The surface this nanobody covers is a patch of helices and adjoining loops on a peptidoglycan binding-like domain-containing protein from Glutamicibacter. It presents aromatic side chains, charged groups and stretches of exposed backbone. All structures and binding outcomes here come from computation rather than experiment.

Target sequence: MADYPGKKDPNIDGSFSWQNKVNLQRYLQNVGYYSNARECDGDWGYWTTLAIQQFLRTKYRWGYPKTRMYAGALDGKFRNMTKKAMGDAAGYLIGITGKPSYMSRLCGAGSCTVAWPNKNVVKQWQQWLNYNHA

Starting nanobody: QVQLQESGGGLVQAGGSLRLSCAVSGIVFRVNDMYWYRQAPGKQRELVAIILPNGFTKYADSAKGRFTISRDNTKNTVYLQMDNLKPEDTAVYYCNARYGVRDYWGQGTQVTVSS

Computed backbone of the complex, before any changes:
Amino acid sequence: MADYPGKKDPNIDGSFSWQNKVNLQRYLQNVGYYSNARECDGDWGYWTTLAIQQFLRTKYRWGYPKTRMYAGALDGKFRNMTKKAMGDAAGYLIGITGKPSYMSRLCGAGSCTVAWPNKNVVKQWQQWLNYNHA
Amino acid sequence: QVQLQESGGGLVQAGGSLRLSCAVSGIVFRVNDMYWYRQAPGKQRELVAIILPNGFTKYADSAKGRFTISRDNTKNTVYLQMDNLKPEDTAVYYCNARYGVRDYWGQGTQVTVSS
Repeated sequence: MADYPGKKDPNIDGSFSWQNKVNLQRYLQNVGYYSNARECDGDWGYWTTLAIQQFLRTKYRWGYPKTRMYAGALDGKFRNMTKKAMGDAAGYLIGITGKPSYMSRLCGAGSCTVAWPNKNVVKQWQQWLNYNHA
Repeated sequence: QVQLQESGGGLVQAGGSLRLSCAVSGIVFRVNDMYWYRQAPGKQRELVAIILPNGFTKYADSAKGRFTISRDNTKNTVYLQMDNLKPEDTAVYYCNARYGVRDYWGQGTQVTVSS
């Protein structure tokens, strides 16, 4: 399986750029949720959202909480449940050992108080995508 | 074609150590979680340890303080260092990767701890 590294966007600013969207698509390809036949074109539509939903439904933090971060429909619609799950993932799934978390003090027992597109949530996703593409 | 190949098992006396390895191909290793499970005869397969791409680790209570999971992204390999082994650690040890919606498993490596 080919490694499709994205380009680093050095701005961790809470404004999710076109390059960040391309990198998200490539990350989702690399973890098996966004089809390798699809172009990482930065167009955050149905297929990108569906891949996000499958990623967040399948991944969970072992032992805490035991439930999936996304338990809604796999419908490709970027609505409140998906946005909430991206916030929870920022707190519990996509942290980087040895780097400060942008979600510090924003999360409790298995969930977070902020959701996409909160600035700290977006920054944590930006940091994660840079880490996985640098 | 995702492939996982465990090695490093064997017979060891209680108190001894073993280092298990799992070579991985067919996925983008550096961005994927890796897991070790074990299955003793007549028992369900149980999670032993997890390592995330960022280096975060988590252990089952039975493994804490004795086992260490690690990874080498340049070799596409995950390791389980097992120290102070006990007879109850006797099992087949499996590495596991979840890629997309599917789980992938190696064939396992036998660890036998004698008293």

Residues are numbered sequentially along each chain, not by an antibody scheme. Every mutation is in the binder, and each mutant is built on the running best, initially the starting nanobody.

Given Gly100Phe, the model expects diminished binding. In the binding loop CDR3, the backbone of Gly100 hydrogen-bonds to target Tyr33 and to the backbone of target Val31. The mutant cannot be placed reliably on the target, perhaps because so close an approach leaves no room for a ring.

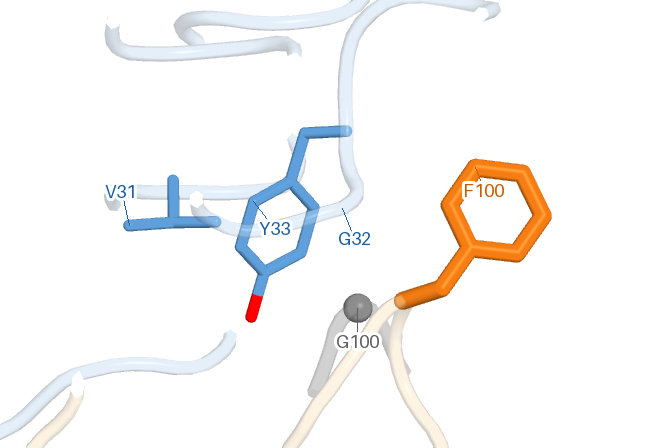
Gly100Phe is laid onto the earlier pose beside target Val31, Gly32 and Tyr33, with the old residue gray, the new one orange and target residues blue. Here and below, any dashes link polar atoms that lie close in one sampled model; some don't hold up in repeat predictions, and the text doesn't count them.

Set against the running best, Phe56Gly with Arg98Val is predicted to bind about equally well, and neither is kept. In CDR2, position 56 only grazes the target before and after. In CDR3, valine gives up arginine's packing and hydrogen bond with target Thr58, while binder Arg30 gains a bond to the backbone of target His133, which may compensate.

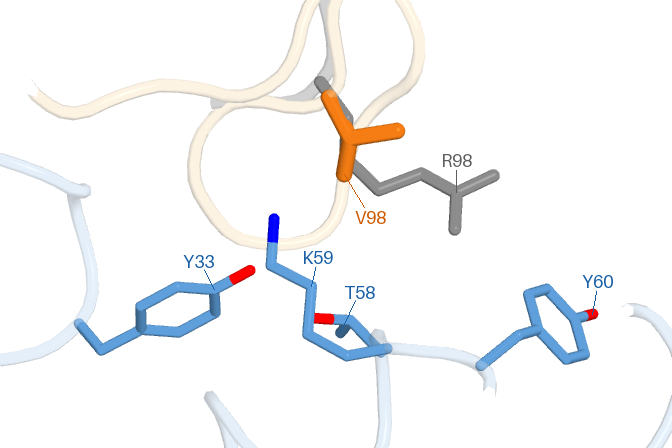
Arg98Val is shown with target Tyr33, Thr58 and Lys59.

Here Gly100Ser lowers predicted binding. No dependable pose emerges to show whether glycine's bonds to target Val31 and Tyr33 survive. Serine is small, so the position may tolerate no side chain, or need a backbone shape that glycine adopts most easily.

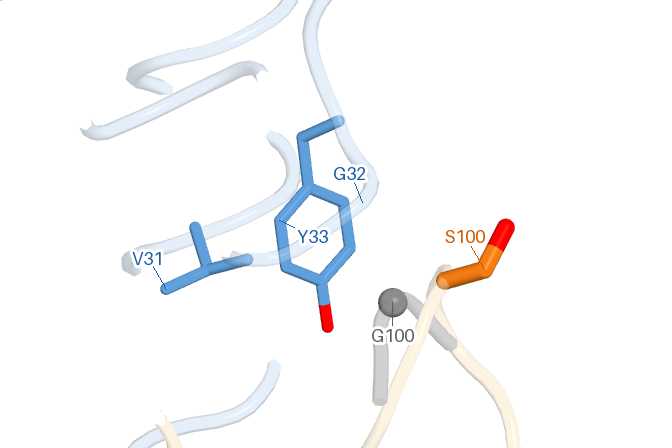
Gly100Ser is shown with target Val31, Gly32 and Tyr33.

In comparison to the running best, the binder carrying Arg98Gln shows a gain in predicted affinity. Glutamine still rests against target Thr58 but loses the hydrogen bond to its backbone. Removing a positive charge near target Lys59 may help; valine also removed it without a gain, but lost the packing and came with a second mutation. Gln98 is carried forward.

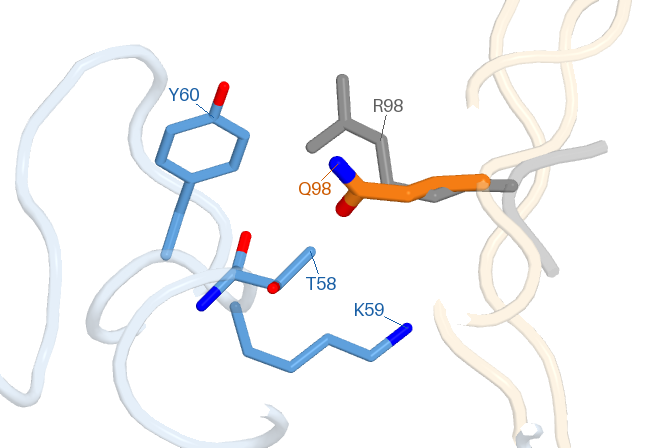
Arg98Gln is shown with target Thr58, Lys59 and Tyr60.

The expected effect of Val31Ile is that binding gets much weaker. Binder Val31, in CDR1, sits against Asn30 on a target helix, and with isoleucine the model finds no convincing placement. Such sensitivity to one added carbon suggests a tight fit.

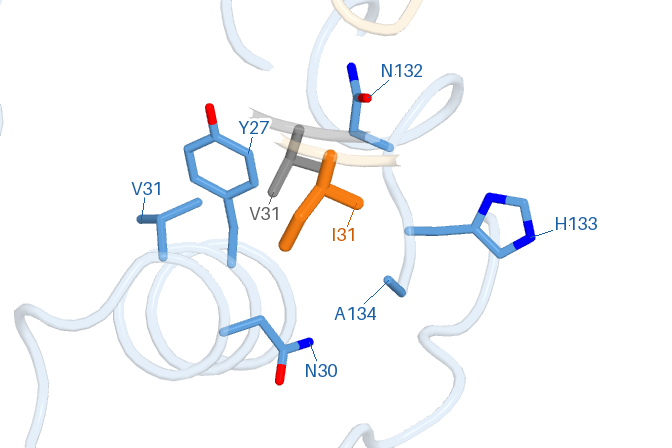
Val31Ile is shown with target Asn30, Val31 and Asn132.

The mutant combining Arg30Thr and Phe56Leu is predicted to be strongly affinity-reducing. Beforehand, Arg30 in CDR1 forms a salt bridge with target Asp3 and touches target Ala134, while binder Phe56 has no consistent partner. Threonine cannot replace that charge, but with two mutations and an uncertain pose, the cause stays open.

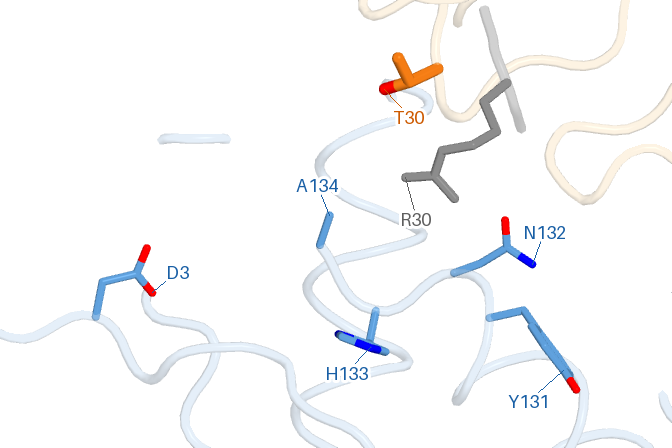
Arg30Thr is shown with target Asp3, His133 and Ala134.

Given Val28Thr and Asn54Ile, the model expects greatly diminished binding. In the running best, Val28 of CDR1 lies against target Asp3 and Asn30, and Asn54 of CDR2 brushes target Ile96. The mutant has no reliable pose, and either change in polarity could be responsible.

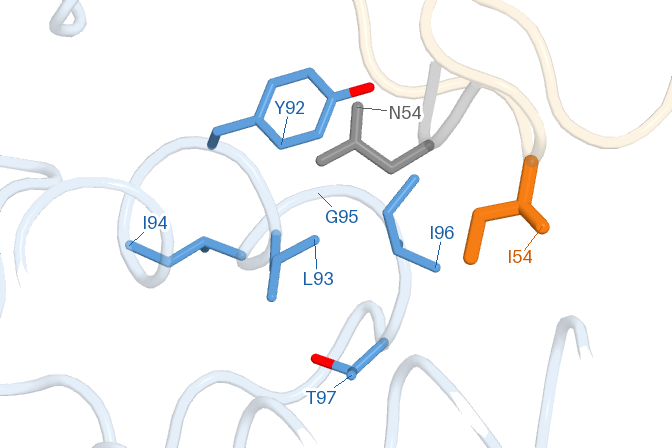
Asn54Ile is shown with target Gly95, Ile96 and Thr97.

Set against the running best, Ile50Val with Tyr99Phe is predicted to bind better. In CDR2, the smaller Val50 settles against target Trp62, where isoleucine had no lasting contact. In CDR3, Phe99 keeps tyrosine's packing against target Val31 and Gly32, so that contact seems not to need the hydroxyl. Both are carried forward, and their contributions cannot be separated.

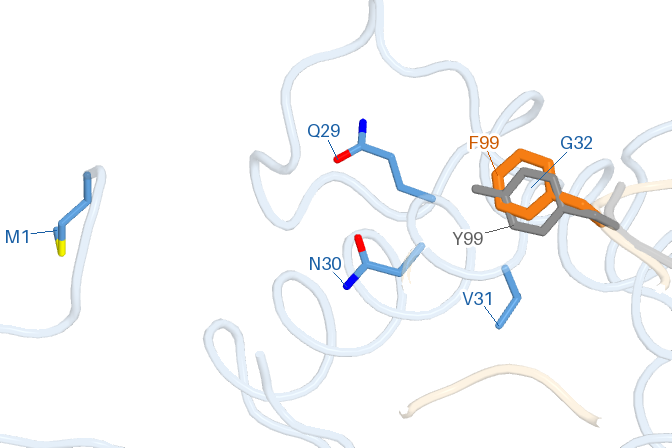
Tyr99Phe is shown with target Asn30, Val31 and Gly32.

Here Phe56Tyr lowers predicted binding. Either ring lies against target Ile96, while binder Arg30 loses its contact with target Ala134. A hydroxyl may be awkward beside a hydrophobic residue in this particular arrangement, though the local contacts do not explain the loss.

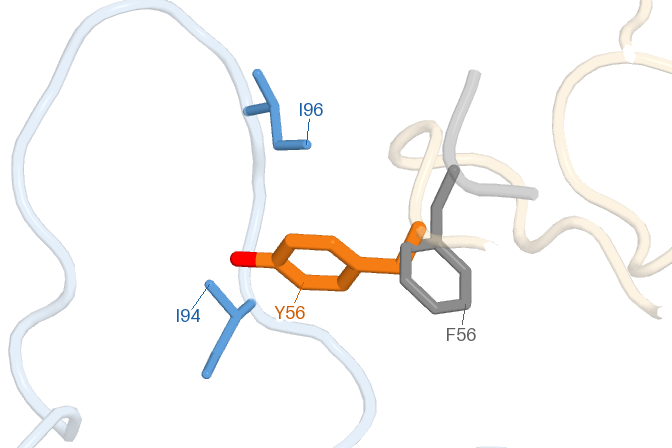
Phe56Tyr is shown with target Ile94 and Ile96.

In comparison to the running best, the binder carrying Met34Leu, Pro53Ser and Phe56Tyr shows a gain in predicted affinity. In CDR2, Pro53 only skims target Tyr131 and Asn132, whereas the backbone of Ser53 hydrogen-bonds to that tyrosine, although binder Asn54 stops packing against it. Binder residue 56 trades packing on target Ile96 for a light touch on Thr97, and position 34 of CDR1 has no stable contact either way. Freeing the loop from proline's constraint may help, but this is not isolated. All three are carried forward, including the tyrosine that was unfavorable alone.

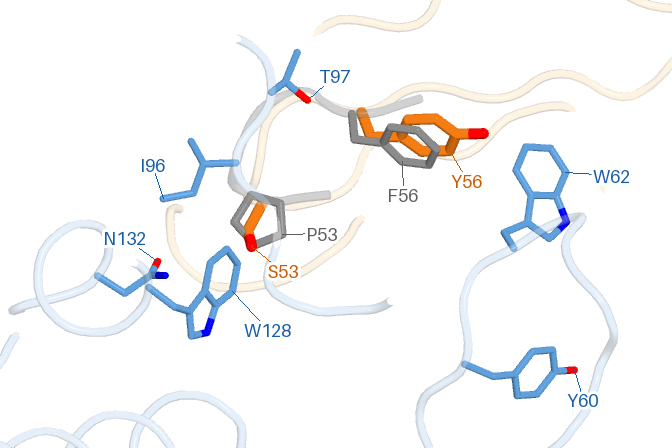
Phe56Tyr and Pro53Ser are shown with target Ile96, Thr97, Trp128 and Asn132.

The expected effect of Ser53Pro with Phe99Tyr is that binding gets much weaker. Proline leans on target Trp128 in place of the backbone bond to Tyr131, and binder Arg30 leaves target Ala134. Tyr99 keeps the packing against target Val31 and Gly32, which points toward position 53 without proving it.

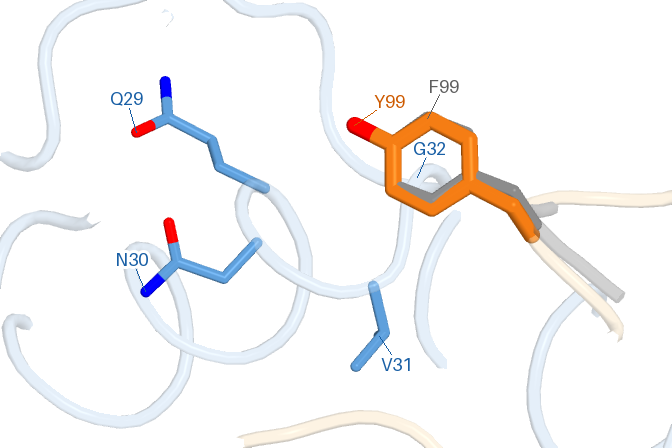
Phe99Tyr is shown with target Asn30, Val31 and Gly32.

The Val31Tyr mutant is predicted to be strongly affinity-reducing. Valine fits against target Asn30 and Asn132; tyrosine contacts target Tyr27 and Asn30 and hydrogen-bonds to the backbone of His133. However, binder Asn32 loses its bond to the backbone of target Asn30, and binder Arg30 loses target Ala134. The large ring appears to make its contacts at its neighbors' expense.

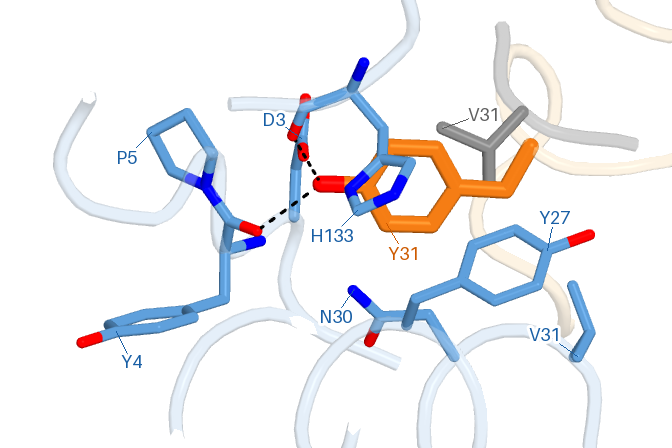
Val31Tyr is shown with target Tyr27, Asn30 and His133.

Given Arg30His and Asn54Ser, the model expects diminished binding. Histidine exchanges arginine's packing against target Ala134 for glancing contact with Asn132 and His133. Serine stays against target Trp128 but lacks both the bond from Asn54 to the backbone of target Gly95 and the bond from its own backbone to target Thr97. It may be too short to anchor the loop, though either mutation could contribute.

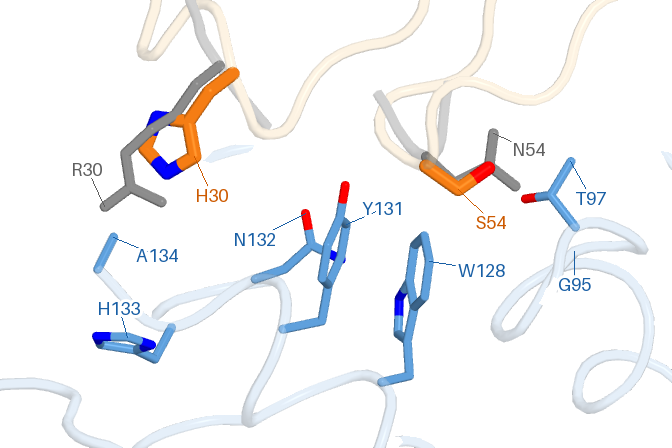
Asn54Ser and Arg30His are shown with target Gly95, Thr97, Trp128 and Ala134.

Set against the running best, the combination of Asn32Tyr, Ser53His and Tyr59Gly is predicted to bind far worse. Bulky rings replace residues that hydrogen-bond to target Asn30 and Tyr131, and glycine removes a CDR2 side chain that grazes target Trp62. Crowding is plausible, but there is no trustworthy pose to confirm it.

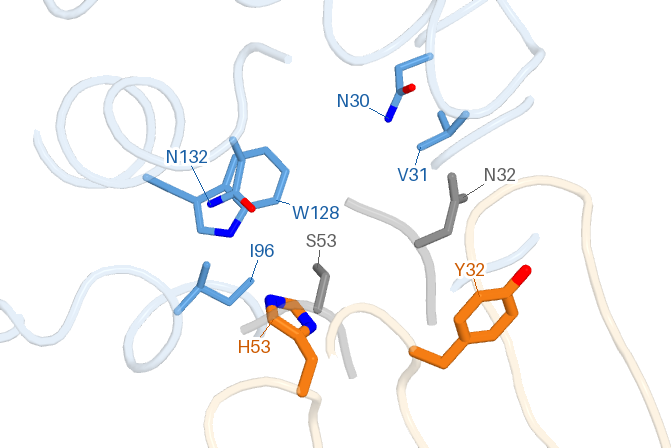
Ser53His and Asn32Tyr are shown with target Asn30, Val31, Trp128 and Asn132.

Here Asp33Gln, Val50Ile and Gly55Ala sharply lower predicted binding. The nanobody shifts to a different pose. In CDR1, the salt bridge from Asp33 to target Lys59 gives way to glutamine's contacts with target Tyr60 and the backbone of Arg61. Binder residue 50 leaves target Trp62, and residue 55 loses its faint contact with target Thr97. The charge pair may help set the orientation, but its role is not isolated.

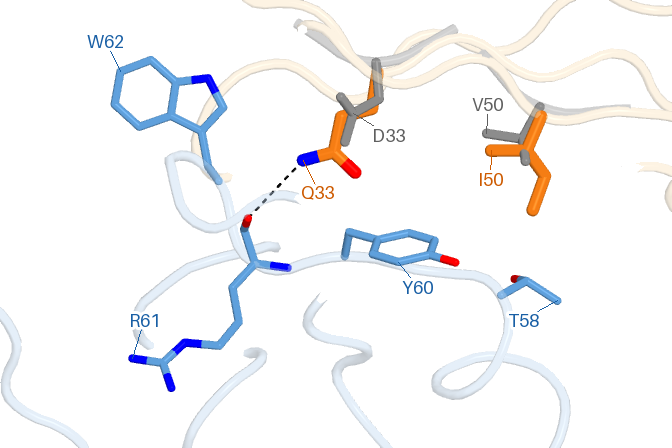
Asp33Gln and Val50Ile are shown with target Tyr60, Arg61 and Trp62, with the old binder laid onto the new pose.

In comparison to the running best, the binder carrying Asn54Leu and Gly100Leu shows a large loss of predicted affinity. Its placement is uncertain. Leu54 has no side-chain amide to offer target Gly95, and Leu100 adds bulk where the binder's backbone meets target Val31, so either could be costly.

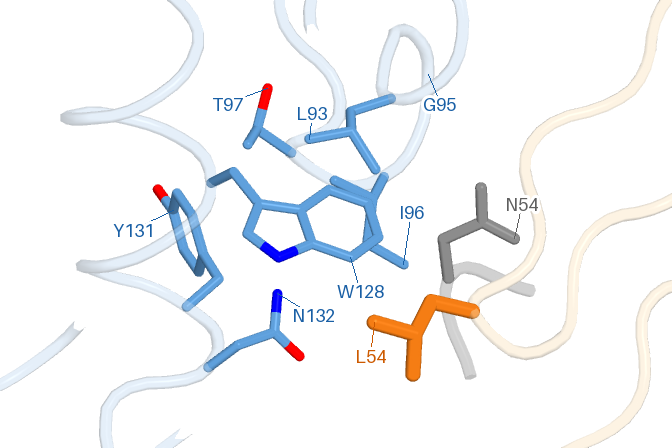
Asn54Leu is shown with target Gly95, Thr97 and Trp128.

The expected effect of Gln98Arg with Phe99Tyr is that binding gets much weaker. Gln98 lightly touches target Tyr33, Thr58 and Lys59, whereas arginine presses against target Arg61, suggesting repulsion between like charges. Tyr99 retains the ring's packing, though its hydroxyl may share the blame. Binder Arg30 and Lys58 also lose contact with target Ala134 and Gly63, respectively.

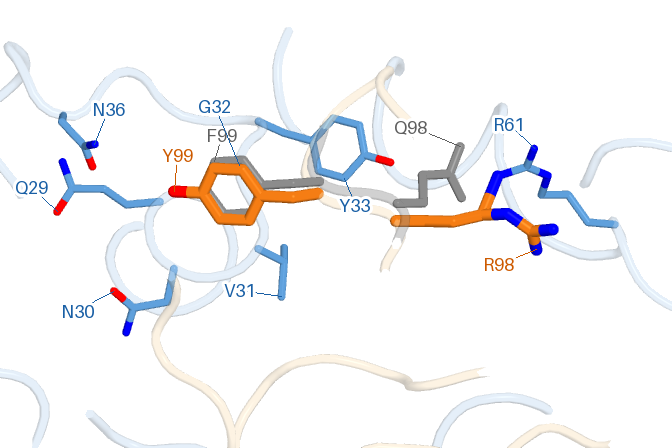
Phe99Tyr and Gln98Arg are shown with target Val31, Gly32 and Arg61.

The Gly100Asn mutant is predicted to be strongly affinity-reducing. Glycine's backbone bonds to target Val31 and Tyr33 give way to an unresolved pose. Aromatic, small and polar replacements all fare poorly, which suggests a constraint of space or backbone geometry.

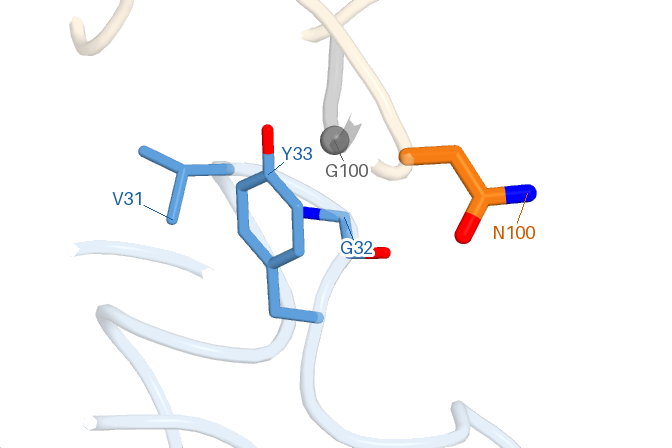
Gly100Asn is shown with target Val31, Gly32 and Tyr33.

The overall best design carries Met34Leu, Ile50Val, Pro53Ser, Phe56Tyr, Arg98Gln and Tyr99Phe. It is predicted to bind far better than the start, with moderate confidence in the modelled interface.

Final sequence: QVQLQESGGGLVQAGGSLRLSCAVSGIVFRVNDLYWYRQAPGKQRELVAVILSNGYTKYADSAKGRFTISRDNTKNTVYLQMDNLKPEDTAVYYCNAQFGVRDYWGQGTQVTVSS

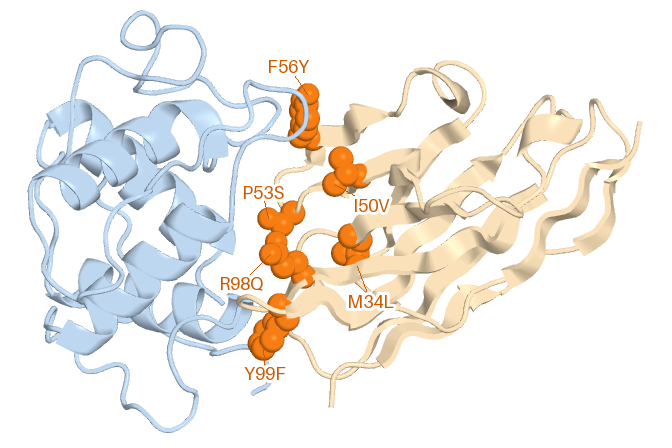
The final complex shows the target in pale blue and the binder in pale orange, with side chains that differ from the start as orange spheres.

The predictions favor a binder that fits closely against this target's exposed backbone. In CDR3, that means Gly100 bonding to target Val31 and Tyr33, Phe99 lying against target Val31 and Gly32, and a neutral glutamine at 98. In CDR1, they favor a compact valine at 31, Asn32 bonding to the backbone of target Asn30, and an acidic Asp33 facing target Lys59, with binder Val28 and Arg30 packing alongside.

In CDR2, they favor the small, polar Ser53 by target Tyr131 and the amide-bearing Asn54 by target Gly95, Thr97 and Trp128. Binder Val50, Lys58 and framework Leu47 supply aliphatic surface for target Trp62. The preferences at binder positions 31, 98 and 100 rest on single mutations; these others are inferred from combinations or contacts alone.

The predictions argue against a side chain at binder position 100 and extra bulk at 31, and more tentatively against proline at 53, hydrophobic residues at 54, and a positive charge at 98 near target Lys59 and Arg61.